# A nanobody against a Spo0A C-terminal domain

The binder covers a mostly helical surface of a Spo0A C-terminal domain-containing protein from Eubacteriales. This surface brings together the target's N-terminus, a middle helix, and the C-terminal helix with its tail. All structures and binding effects here are computed rather than measured.

Target sequence: MDAEQLLRHLGATGRLVGFQYAAYMIDRVVREPNDIQLITKRLYPETARRFHTSASAVERAVRTLVRVIWQKEDHSFFNEVVGVPLTHSPSVSDFIDMSAAFLRRLNAQENTDESAYPSK

Starting nanobody (VHH), 118 residues: QVQLVEYGGGSVQAGGYLRLSCVASGSISSFSLVGWYRQAPGKERELVASITSSGVTAYADSVKGRFTISRDNAKNTVYLQMNSLKPEDTAVYYCAAVRIKGGFRRYWGQGTQVTVSS

Folding the sequences together gives this model.
């Protein structure tokens, strides 16, 4: 599963400009987990350069995306991805980090051959 | 213990259609995500389509507009409708299910062969 597929499962659409920004940053943090600690210094500026915009526009567009996902009536999959029921909308940083962590765990399970057949 | 069984594989000519079924031994609503993967000879296994417990779908670019995933919770079944089949769709198709609650786990079916001849 890639970041675009995950975002669609969370209820986001490609019509939101923040969709492309979030997908790029999630994929970056999947490969380089420490980049989340540099979201303001690296991720926002580098995303902004890639998409020909400003770092503040990147942050604002992804914040709007997170709010749209959070306002869906059925965000049960979102709560399962984060591992706890949230009482408040997550920050952009937390959203990117939790989404990347989920994809890392899913990708690790693809490399583990757990059969549907019973084992001891 | 979770068992997943695939049905509906077979041989078809290019431009044809097939419908795959994945039947789970437990309730499919207990899985956060159910999907179809495929593996062609000498290739890595790839995600084709997936569906959440709430019915939200996603597709690989190579199958968008041709394949449709759906679920029937009453029958504990997930379907893959495959239309406009191409020789490149030839692979073993695997059902997979992910349970996140109680620890992250993925379960696999044994696979079903799909062969598309030109």
């Amino acid at each position: 599963m890639d970041a675009e597929q995950l975002l669609r499962h969370l209820g986001a659409t490609g019509r939101l400009v923040g969709f492309q920004y979030a997908a790029y940053m999630i994929d970056r943090v999947v490969r380089e987990p420490n980049d989340i600690q540099l979201i303001t210094k690296r991720l926002y500026p580098e995303t902004a350069r890639r998409f020909h915009t400003s770092a503040s526009a990147v942050e604002r567009a992804v914040r709007t995306l997170v709010r749209v996902i959070w306002q869906k009536e059925d965000h049960s999959f979102f709560n399962e991805v984060v591992g706890v029921p949230l009482t408040h909308s997550p920050s952009v940083s937390d959203f990117i980090d939790m989404s990347a962590a989920f994809l890392r765990r899913l990708n690790a399970q693809e490399n583990t051959d757990e059969s549907a057949y019973p084992s001891k | 213990q979770v068992q997943l069984v695939e049905y509906g594989g077979g041989s078809v000519q290019a431009g044809g259609y097939l419908r795959l079924s994945c039947v789970a031994s437990g309730s499919i609503s207990s899985f956060s995500l159910v999907g179809w993967y495929r593996q062609a000879p000498g290739k890595e296994r790839e995600l084709v389509a997936s569906i959440t417990s709430s019915g939200v779908t996603a597709y690989a670019d190579s199958v968008k507009g041709r394949f449709t995933i759906s679920r029937d919770n009453a029958k504990n079944t997930v379907y893959l409708q495959m239309n406009s089949l191409k020789p490149e769709d030839t692979a073993v198709y695997y059902c997979a299910a992910v349970r996140i609650k109680g620890g992250f786990r993925r379960y696999w079916g044994q696979g079903t062969q799909v062969t598309v001849s030109s």

Numbering runs sequentially along each chain, not by an antibody scheme. Each step edits the parent, the best design so far, and is compared with it.

## CDR2 and CDR3 along the helices

Step 1 makes a change to the binder's CDR2: T57→P. The predicted outcome for binding is an improvement. Threonine and proline both only graze target R8 and H9, so any benefit may come from proline restraining the backbone. Elsewhere, binder L33 gains packing on target L106, and binder Y37 on target E110. Binder R106 gives up its salt bridge to target E110 and moves its packing from target L106 to Q109. P57 is carried forward.

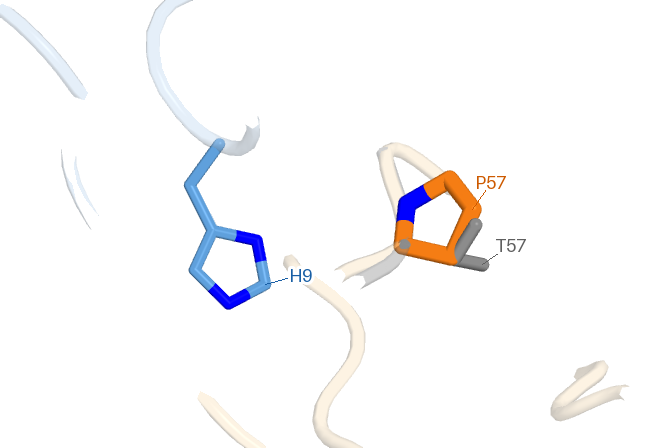
T57→P near target H9, with the old side chain in gray, the new one in orange and target residues in blue. The close-ups each come from a single predicted structure, whose polar contacts are dashed; a bond that most other predictions lack is treated as absent in the text.

In step 2, with R105→I and R106→F in the binder's CDR3, predicted binding improves. Position 105 makes no steady contact in either form. Binder R106 hydrogen-bonds to the backbone of target L106 and packs on Q109 and E110, whereas F106 packs on all three. Binder L33 loses its contact with target L106. The ring plausibly suits the leucine and the aliphatic stems of its polar neighbors, though this step cannot separate the edits. Both join the parent.

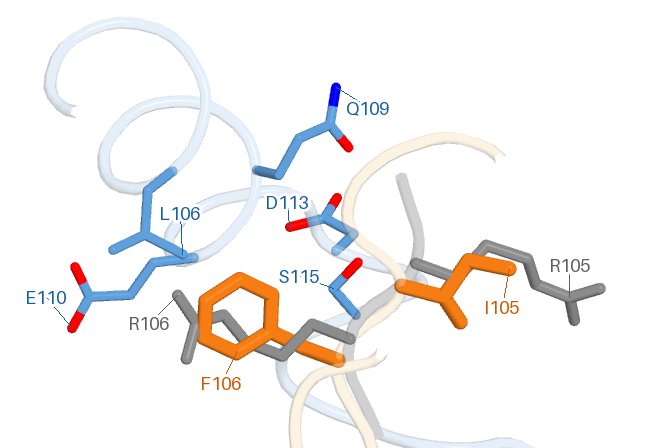
R105→I and R106→F beside target L106, Q109 and E110.

## CDR1 and CDR2 around target H9

Step 3, S50→Q with V56→L, is predicted to destabilize the complex severely. In the parent, binder S50 hydrogen-bonds to target H9, while binder V56 packs on that histidine and bonds to it through its backbone. The variant has no reliable pose. Both replacements are larger, so crowding around H9 is possible. The parent stands.

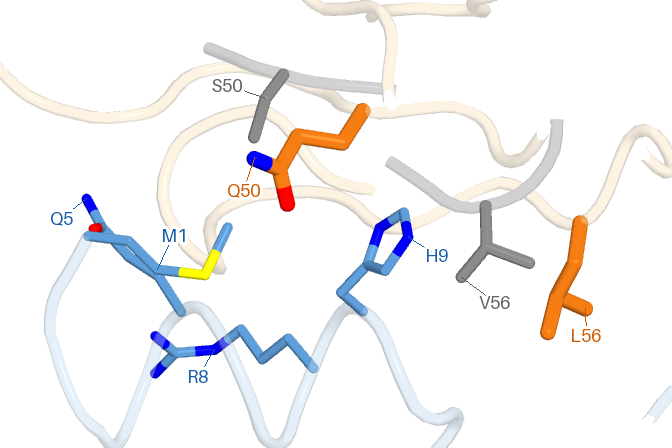
S50→Q and V56→L with target M1, Q5, R8 and H9.

Step 4 changes the binder by S50→K and I100→L. The expected outcome is a steep decline in binding. Lysine puts a long, charged chain where serine bonds to target H9, and leucine moves the branch point of a CDR3 side chain that packs on target F102. The model cannot place this variant with confidence, and either edit could be responsible. Neither is kept.

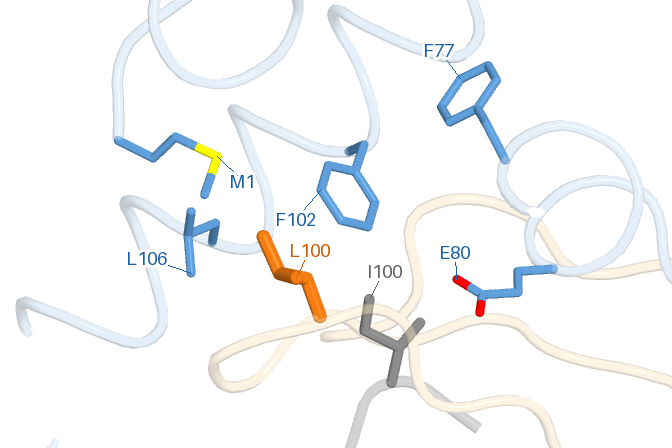
I100→L near target F77, E80 and F102.

With S32→W in step 5, modelled binding weakens sharply. Binder S32 hydrogen-bonds to target E80, while tryptophan instead packs on target L10, F77 and F102. The pose shifts: binder L33 and T52 lose target F77, binder Y37 loses target E110, and the binder's N-terminus picks up target T112 and E114. The new hydrophobic contacts apparently fail to repay the lost bond and displaced packing. S32 stays.

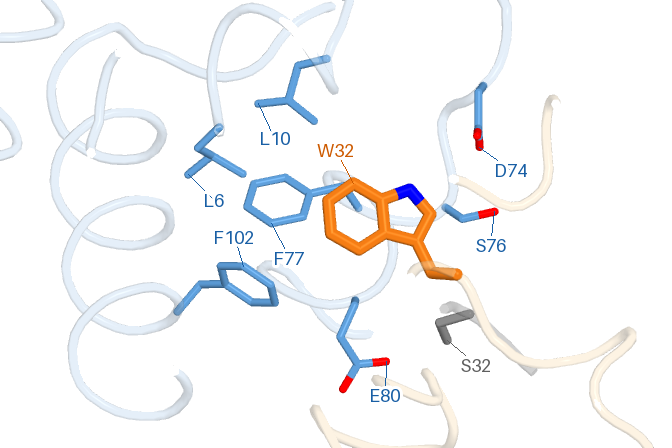
S32→W among target L10, F77, E80 and F102.

Step 6, P57→I, greatly destabilizes the predicted complex. Proline barely reaches target R8 and H9, yet isoleucine leaves no dependable pose. Contacts do not explain this. Proline may help shape CDR2, although the earlier threonine shows that it is not essential for a pose. P57 is retained.

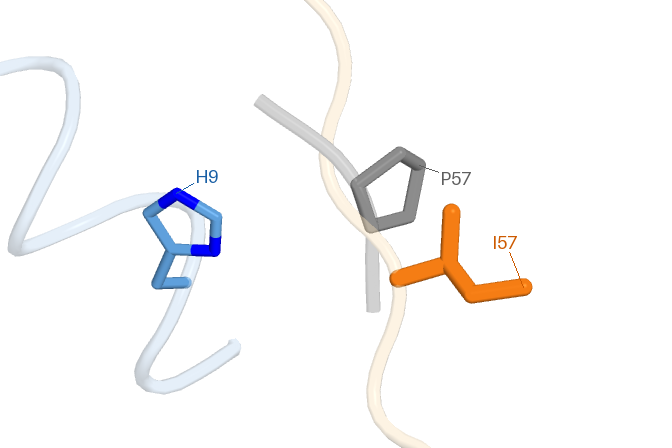
P57→I near target H9.

Step 7 brings L33→M and S50→D to the binder. The computed outcome is a large decline in binding. The parent's L33 packs on target M1, H9 and F77, next to the bond from binder S50 to H9. Methionine is more flexible and aspartate adds a charge that may be costly to bury, but with no trustworthy pose, neither can be singled out. Both are dropped.

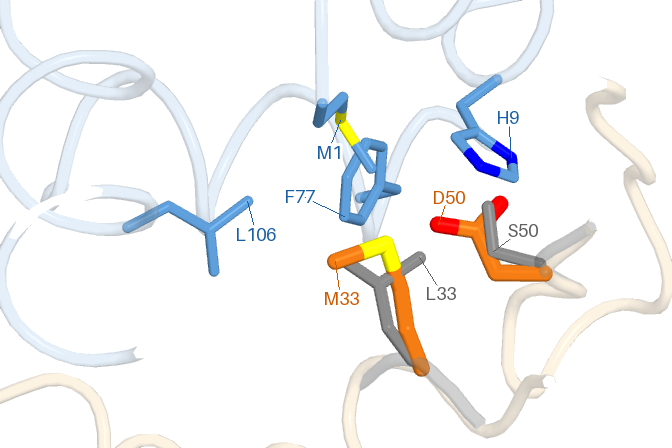
L33→M and S50→D, laid onto the parent's pose, with target M1, H9 and F77.

With L33→I and S54→A in step 8, predicted binding weakens. Binder I33 keeps target F77 but loses M1 and H9, perhaps because isoleucine branches closer to the backbone. Binder S54 only brushes target D74, and alanine brushes D74 and S76. The lost packing is the visible difference, but it need not be the cause. The parent is unchanged.

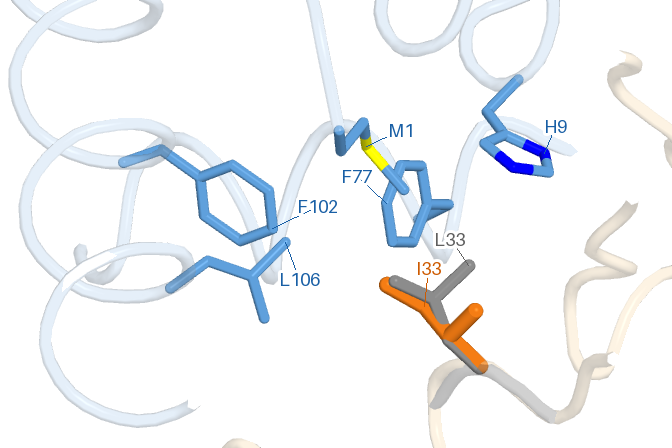
L33→I with target M1, H9 and F77.

Step 9, S50→N with V98→R, is expected to destabilize the complex strongly. Asparagine can form hydrogen bonds but needs more room than the serine facing target H9. Arginine brings bulk and charge to a CDR3 position where valine packs on target L106. No convincing pose emerges to tell these effects apart, and the pair is discarded.

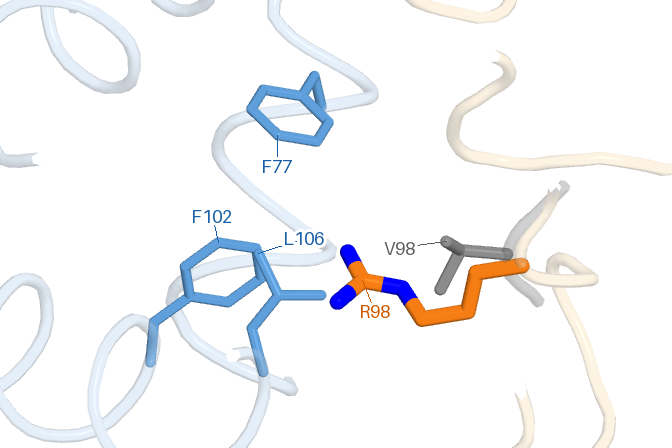
V98→R, laid onto the parent's pose, near target F77, F102 and L106.

## CDR3, the C-terminal helix and neighboring contacts

Step 10 alters the binder by L33→I and F104→I. The predicted outcome is essentially no change in binding. Binder I33 again holds only target F77, giving up M1 and H9. Binder I104 packs on target F102, R105, L106 and Q109, just as phenylalanine does, so this patch appears not to need a ring. The same lost packing at binder position 33 thus accompanies both a decline and a tie, depending on the partner edit. The parent stays.

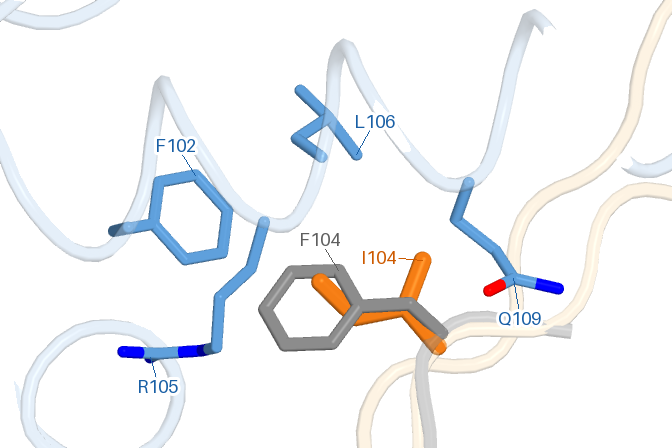
F104→I against target F102, R105, L106 and Q109.

With V34→H and F104→I in step 11, computed binding improves. Binder I104 again preserves the packing on target F102, R105, L106 and Q109, this time with binder L33 intact. Neither valine nor histidine at binder position 34 makes steady contact. The contacts leave the gain unexplained, and neither edit is tested alone. Both are carried forward.

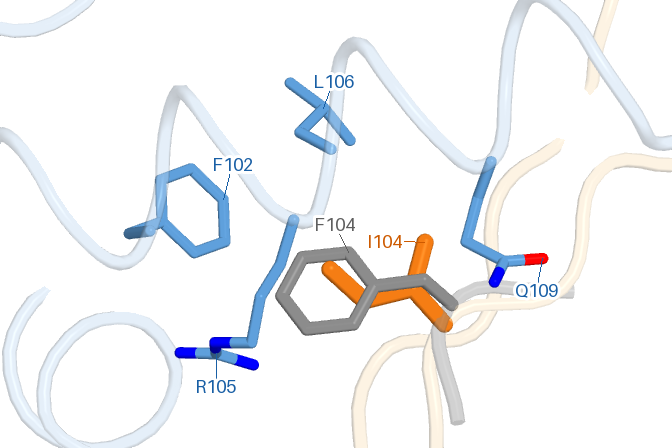
F104→I beside target F102, R105, L106 and Q109.

Step 12, V98→S, heavily destabilizes the modelled complex. Binder V98 now makes only marginal contact with target L106, yet serine yields no reliable pose. Since the variant with arginine here also lacks one, a compact hydrophobic residue may be needed to support the base of CDR3. V98 remains.

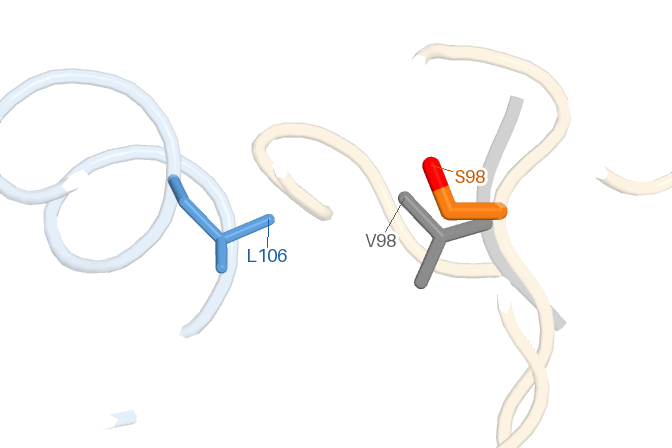
V98→S, laid onto the parent's pose, near target L106.

Step 13 makes a single change to the binder: S50→Q. The expected outcome is a large decline in binding. The parent's serine bonds to target H9, while the glutamine variant cannot be placed with confidence. This isolates one edit from step 3 and fits the results with lysine, aspartate and asparagine: the site seems to have room only for a short side chain. S50 is kept.

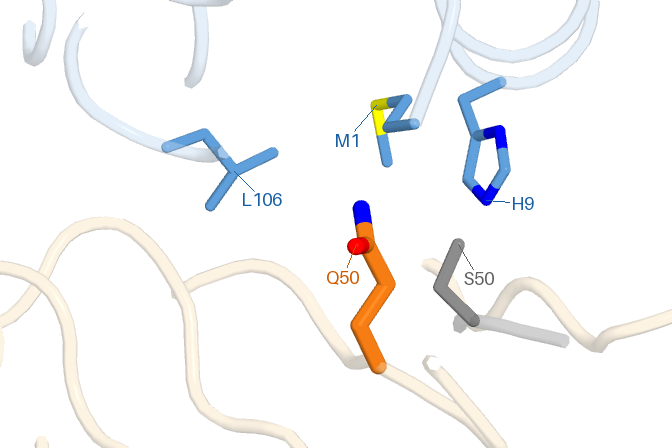
S50→Q with target M1, H9 and L106.

With F106→R in step 14, predicted binding weakens greatly. Binder F106 packs on target L106, Q109 and E110. Arginine still packs on E110, adds packing and a salt bridge with target D113, and hydrogen-bonds to the backbones of target L106 and E114. Binder Y59, meanwhile, loses its backbone bond to target Q5. The added polar contacts apparently do not replace the ring's packing, which supports a role for F106 in step 2. Phenylalanine stays.

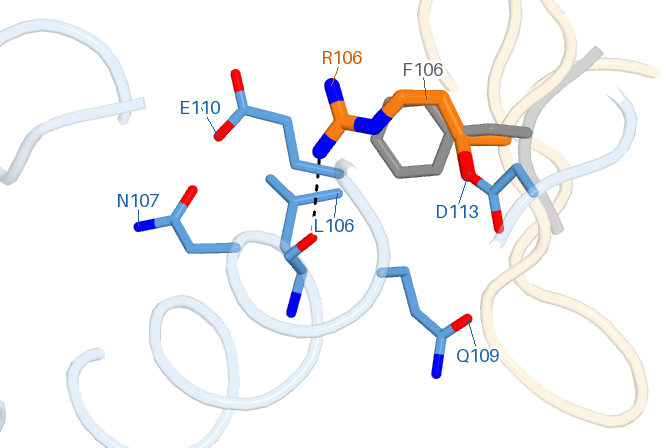
F106→R with target L106, Q109, E110 and D113.

Step 15, I100→T with I105→L, destabilizes the predicted complex. Binder I100 packs on target E80 and F102. Threonine keeps F102 and hydrogen-bonds to E80, while binder position 105 still has no steady contact. Trading nonpolar surface for a hydrogen bond may be unfavorable here, though the leucine could also affect the loop. Neither edit is adopted.

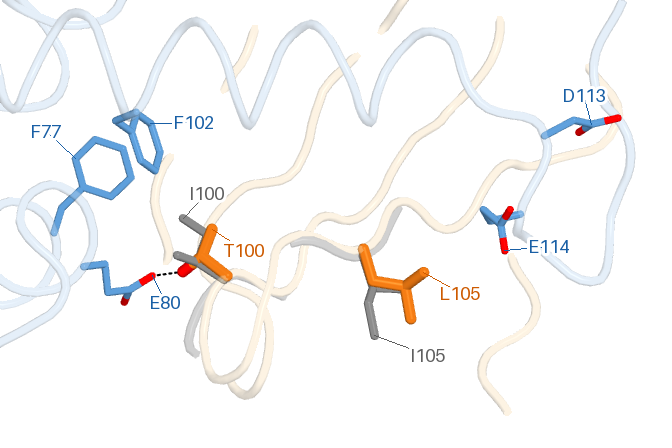
I100→T and I105→L with target F77, E80 and F102.

## The H9 site and the E110 edge

Step 16 gives the binder L33→H and S50→Y. The modelled outcome is a steep decline in binding. Histidine makes the contact with target M1, H9 and F77 more polar, and tyrosine replaces the small serine bonded to H9 with a large ring. No dependable pose results. Crowding fits the other edits at binder position 50, but histidine's share is unknown. The parent stands.

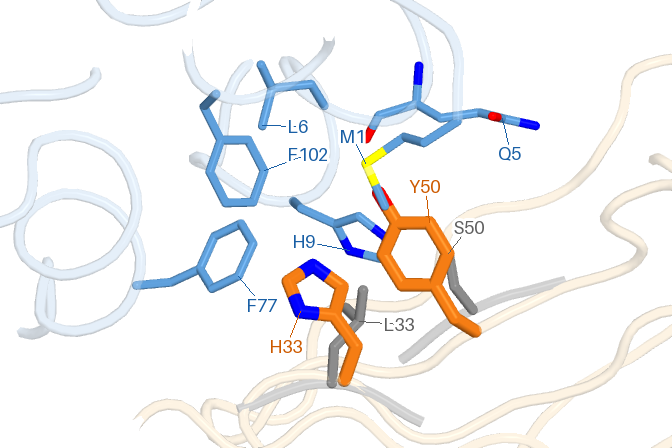
L33→H and S50→Y, laid onto the parent's pose, with target M1, H9 and F77.

With F106→L and Y107→M in step 17, expected binding weakens sharply. The binder's new leucine keeps target Q109 and E110 but no longer reaches target L106. Binder position 107 has no steady contact before or after. The pose shifts, and binder Y59 again loses its backbone bond to target Q5. Leucine may be too small to stand in for the ring, though methionine could contribute. Both edits are set aside.

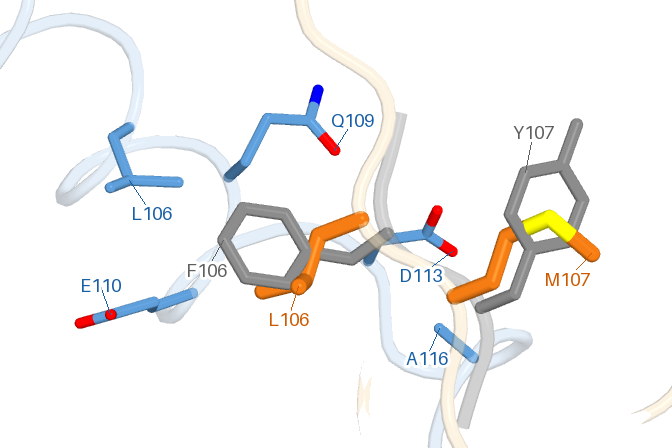
F106→L and Y107→M with target L106, Q109 and E110.

Step 18, A58→G with F106→Y, is predicted to destabilize the complex severely. Glycine removes the methyl group that packs on target Q5 and H9 and loosens the CDR2 backbone. Tyrosine adds a hydroxyl to the ring lying on target L106, Q109 and E110. Without a reliable pose, the loss cannot be assigned to either, and neither is kept.

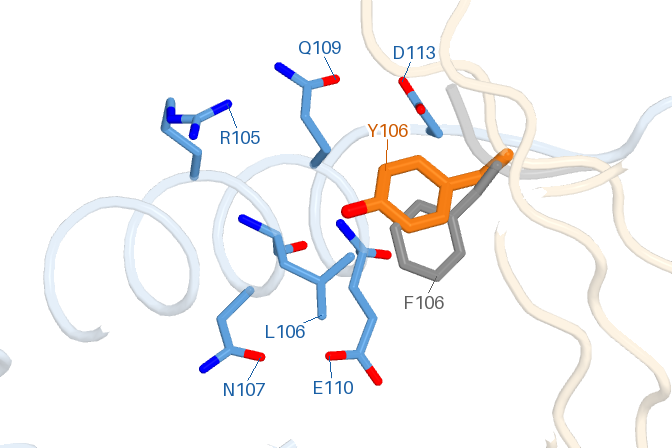
F106→Y, laid onto the parent's pose, with target L106, Q109 and E110.

Step 19 changes the binder's CDR2 by I51→F and A58→L. The computed outcome is a large decline in binding. Binder I51 grazes target H9, whereas phenylalanine makes no steady contact. Binder L58 packs on target R8 and H9 instead of Q5 and H9. Binder V56 loses both its packing and its backbone bond to H9, and binder L47 loses target M1. Binder S53 gains hydrogen bonds to target E80 and the F77 backbone, and binder V98 packs on target L106. The added bulk probably disturbs CDR2's fit around H9 more than these gains can offset. The parent is retained.

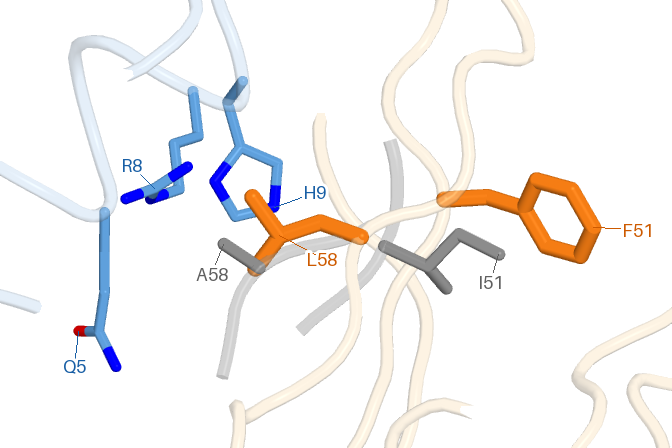
I51→F and A58→L with target Q5, R8 and H9.

## What the target wants

The best design overall comes from step 11 and carries V34→H, T57→P, F104→I, R105→I and R106→F. It is predicted to bind far better than the start, with a confidently modelled interface.

Final sequence: QVQLVEYGGGSVQAGGYLRLSCVASGSISSFSLHGWYRQAPGKERELVASITSSGVPAYADSVKGRFTISRDNAKNTVYLQMNSLKPEDTAVYYCAAVRIKGGIIFYWGQGTQVTVSS

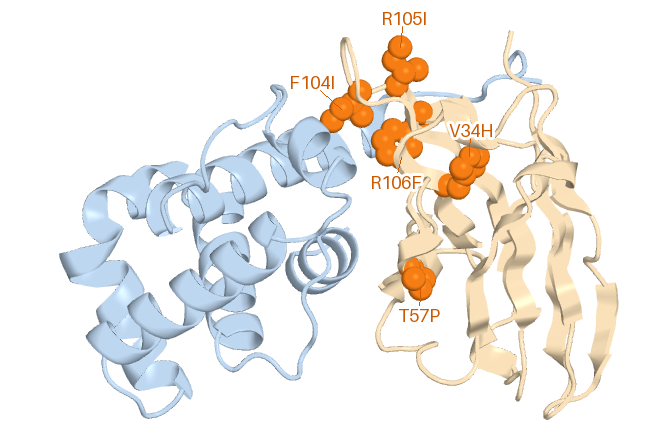
The final complex, with the target in pale blue, the binder in pale orange and side chains that differ from the start as orange spheres.

Around target H9, the predictions favor a close fit. Binder S50 and the V56 backbone supply hydrogen bonds, L33, T52, V56 and A58 supply packing, and proline is preferred at 57. Facing target E80, they favor the small, hydrogen-bonding S32 over tryptophan.

Along the target's C-terminal helix, they favor hydrophobic CDR3 side chains: I100 on target F102, isoleucine or phenylalanine at 104, and F106 across target L106, Q109 and E110. Binder V98 appears important despite little direct contact, while the individual value of H34 and I105 is unresolved.

The predictions argue against enlarging binder position 50, making position 98 polar, or exchanging the ring at 106 for arginine. Extra contacts are not favored when they come at the cost of the existing fit around target H9 and F77.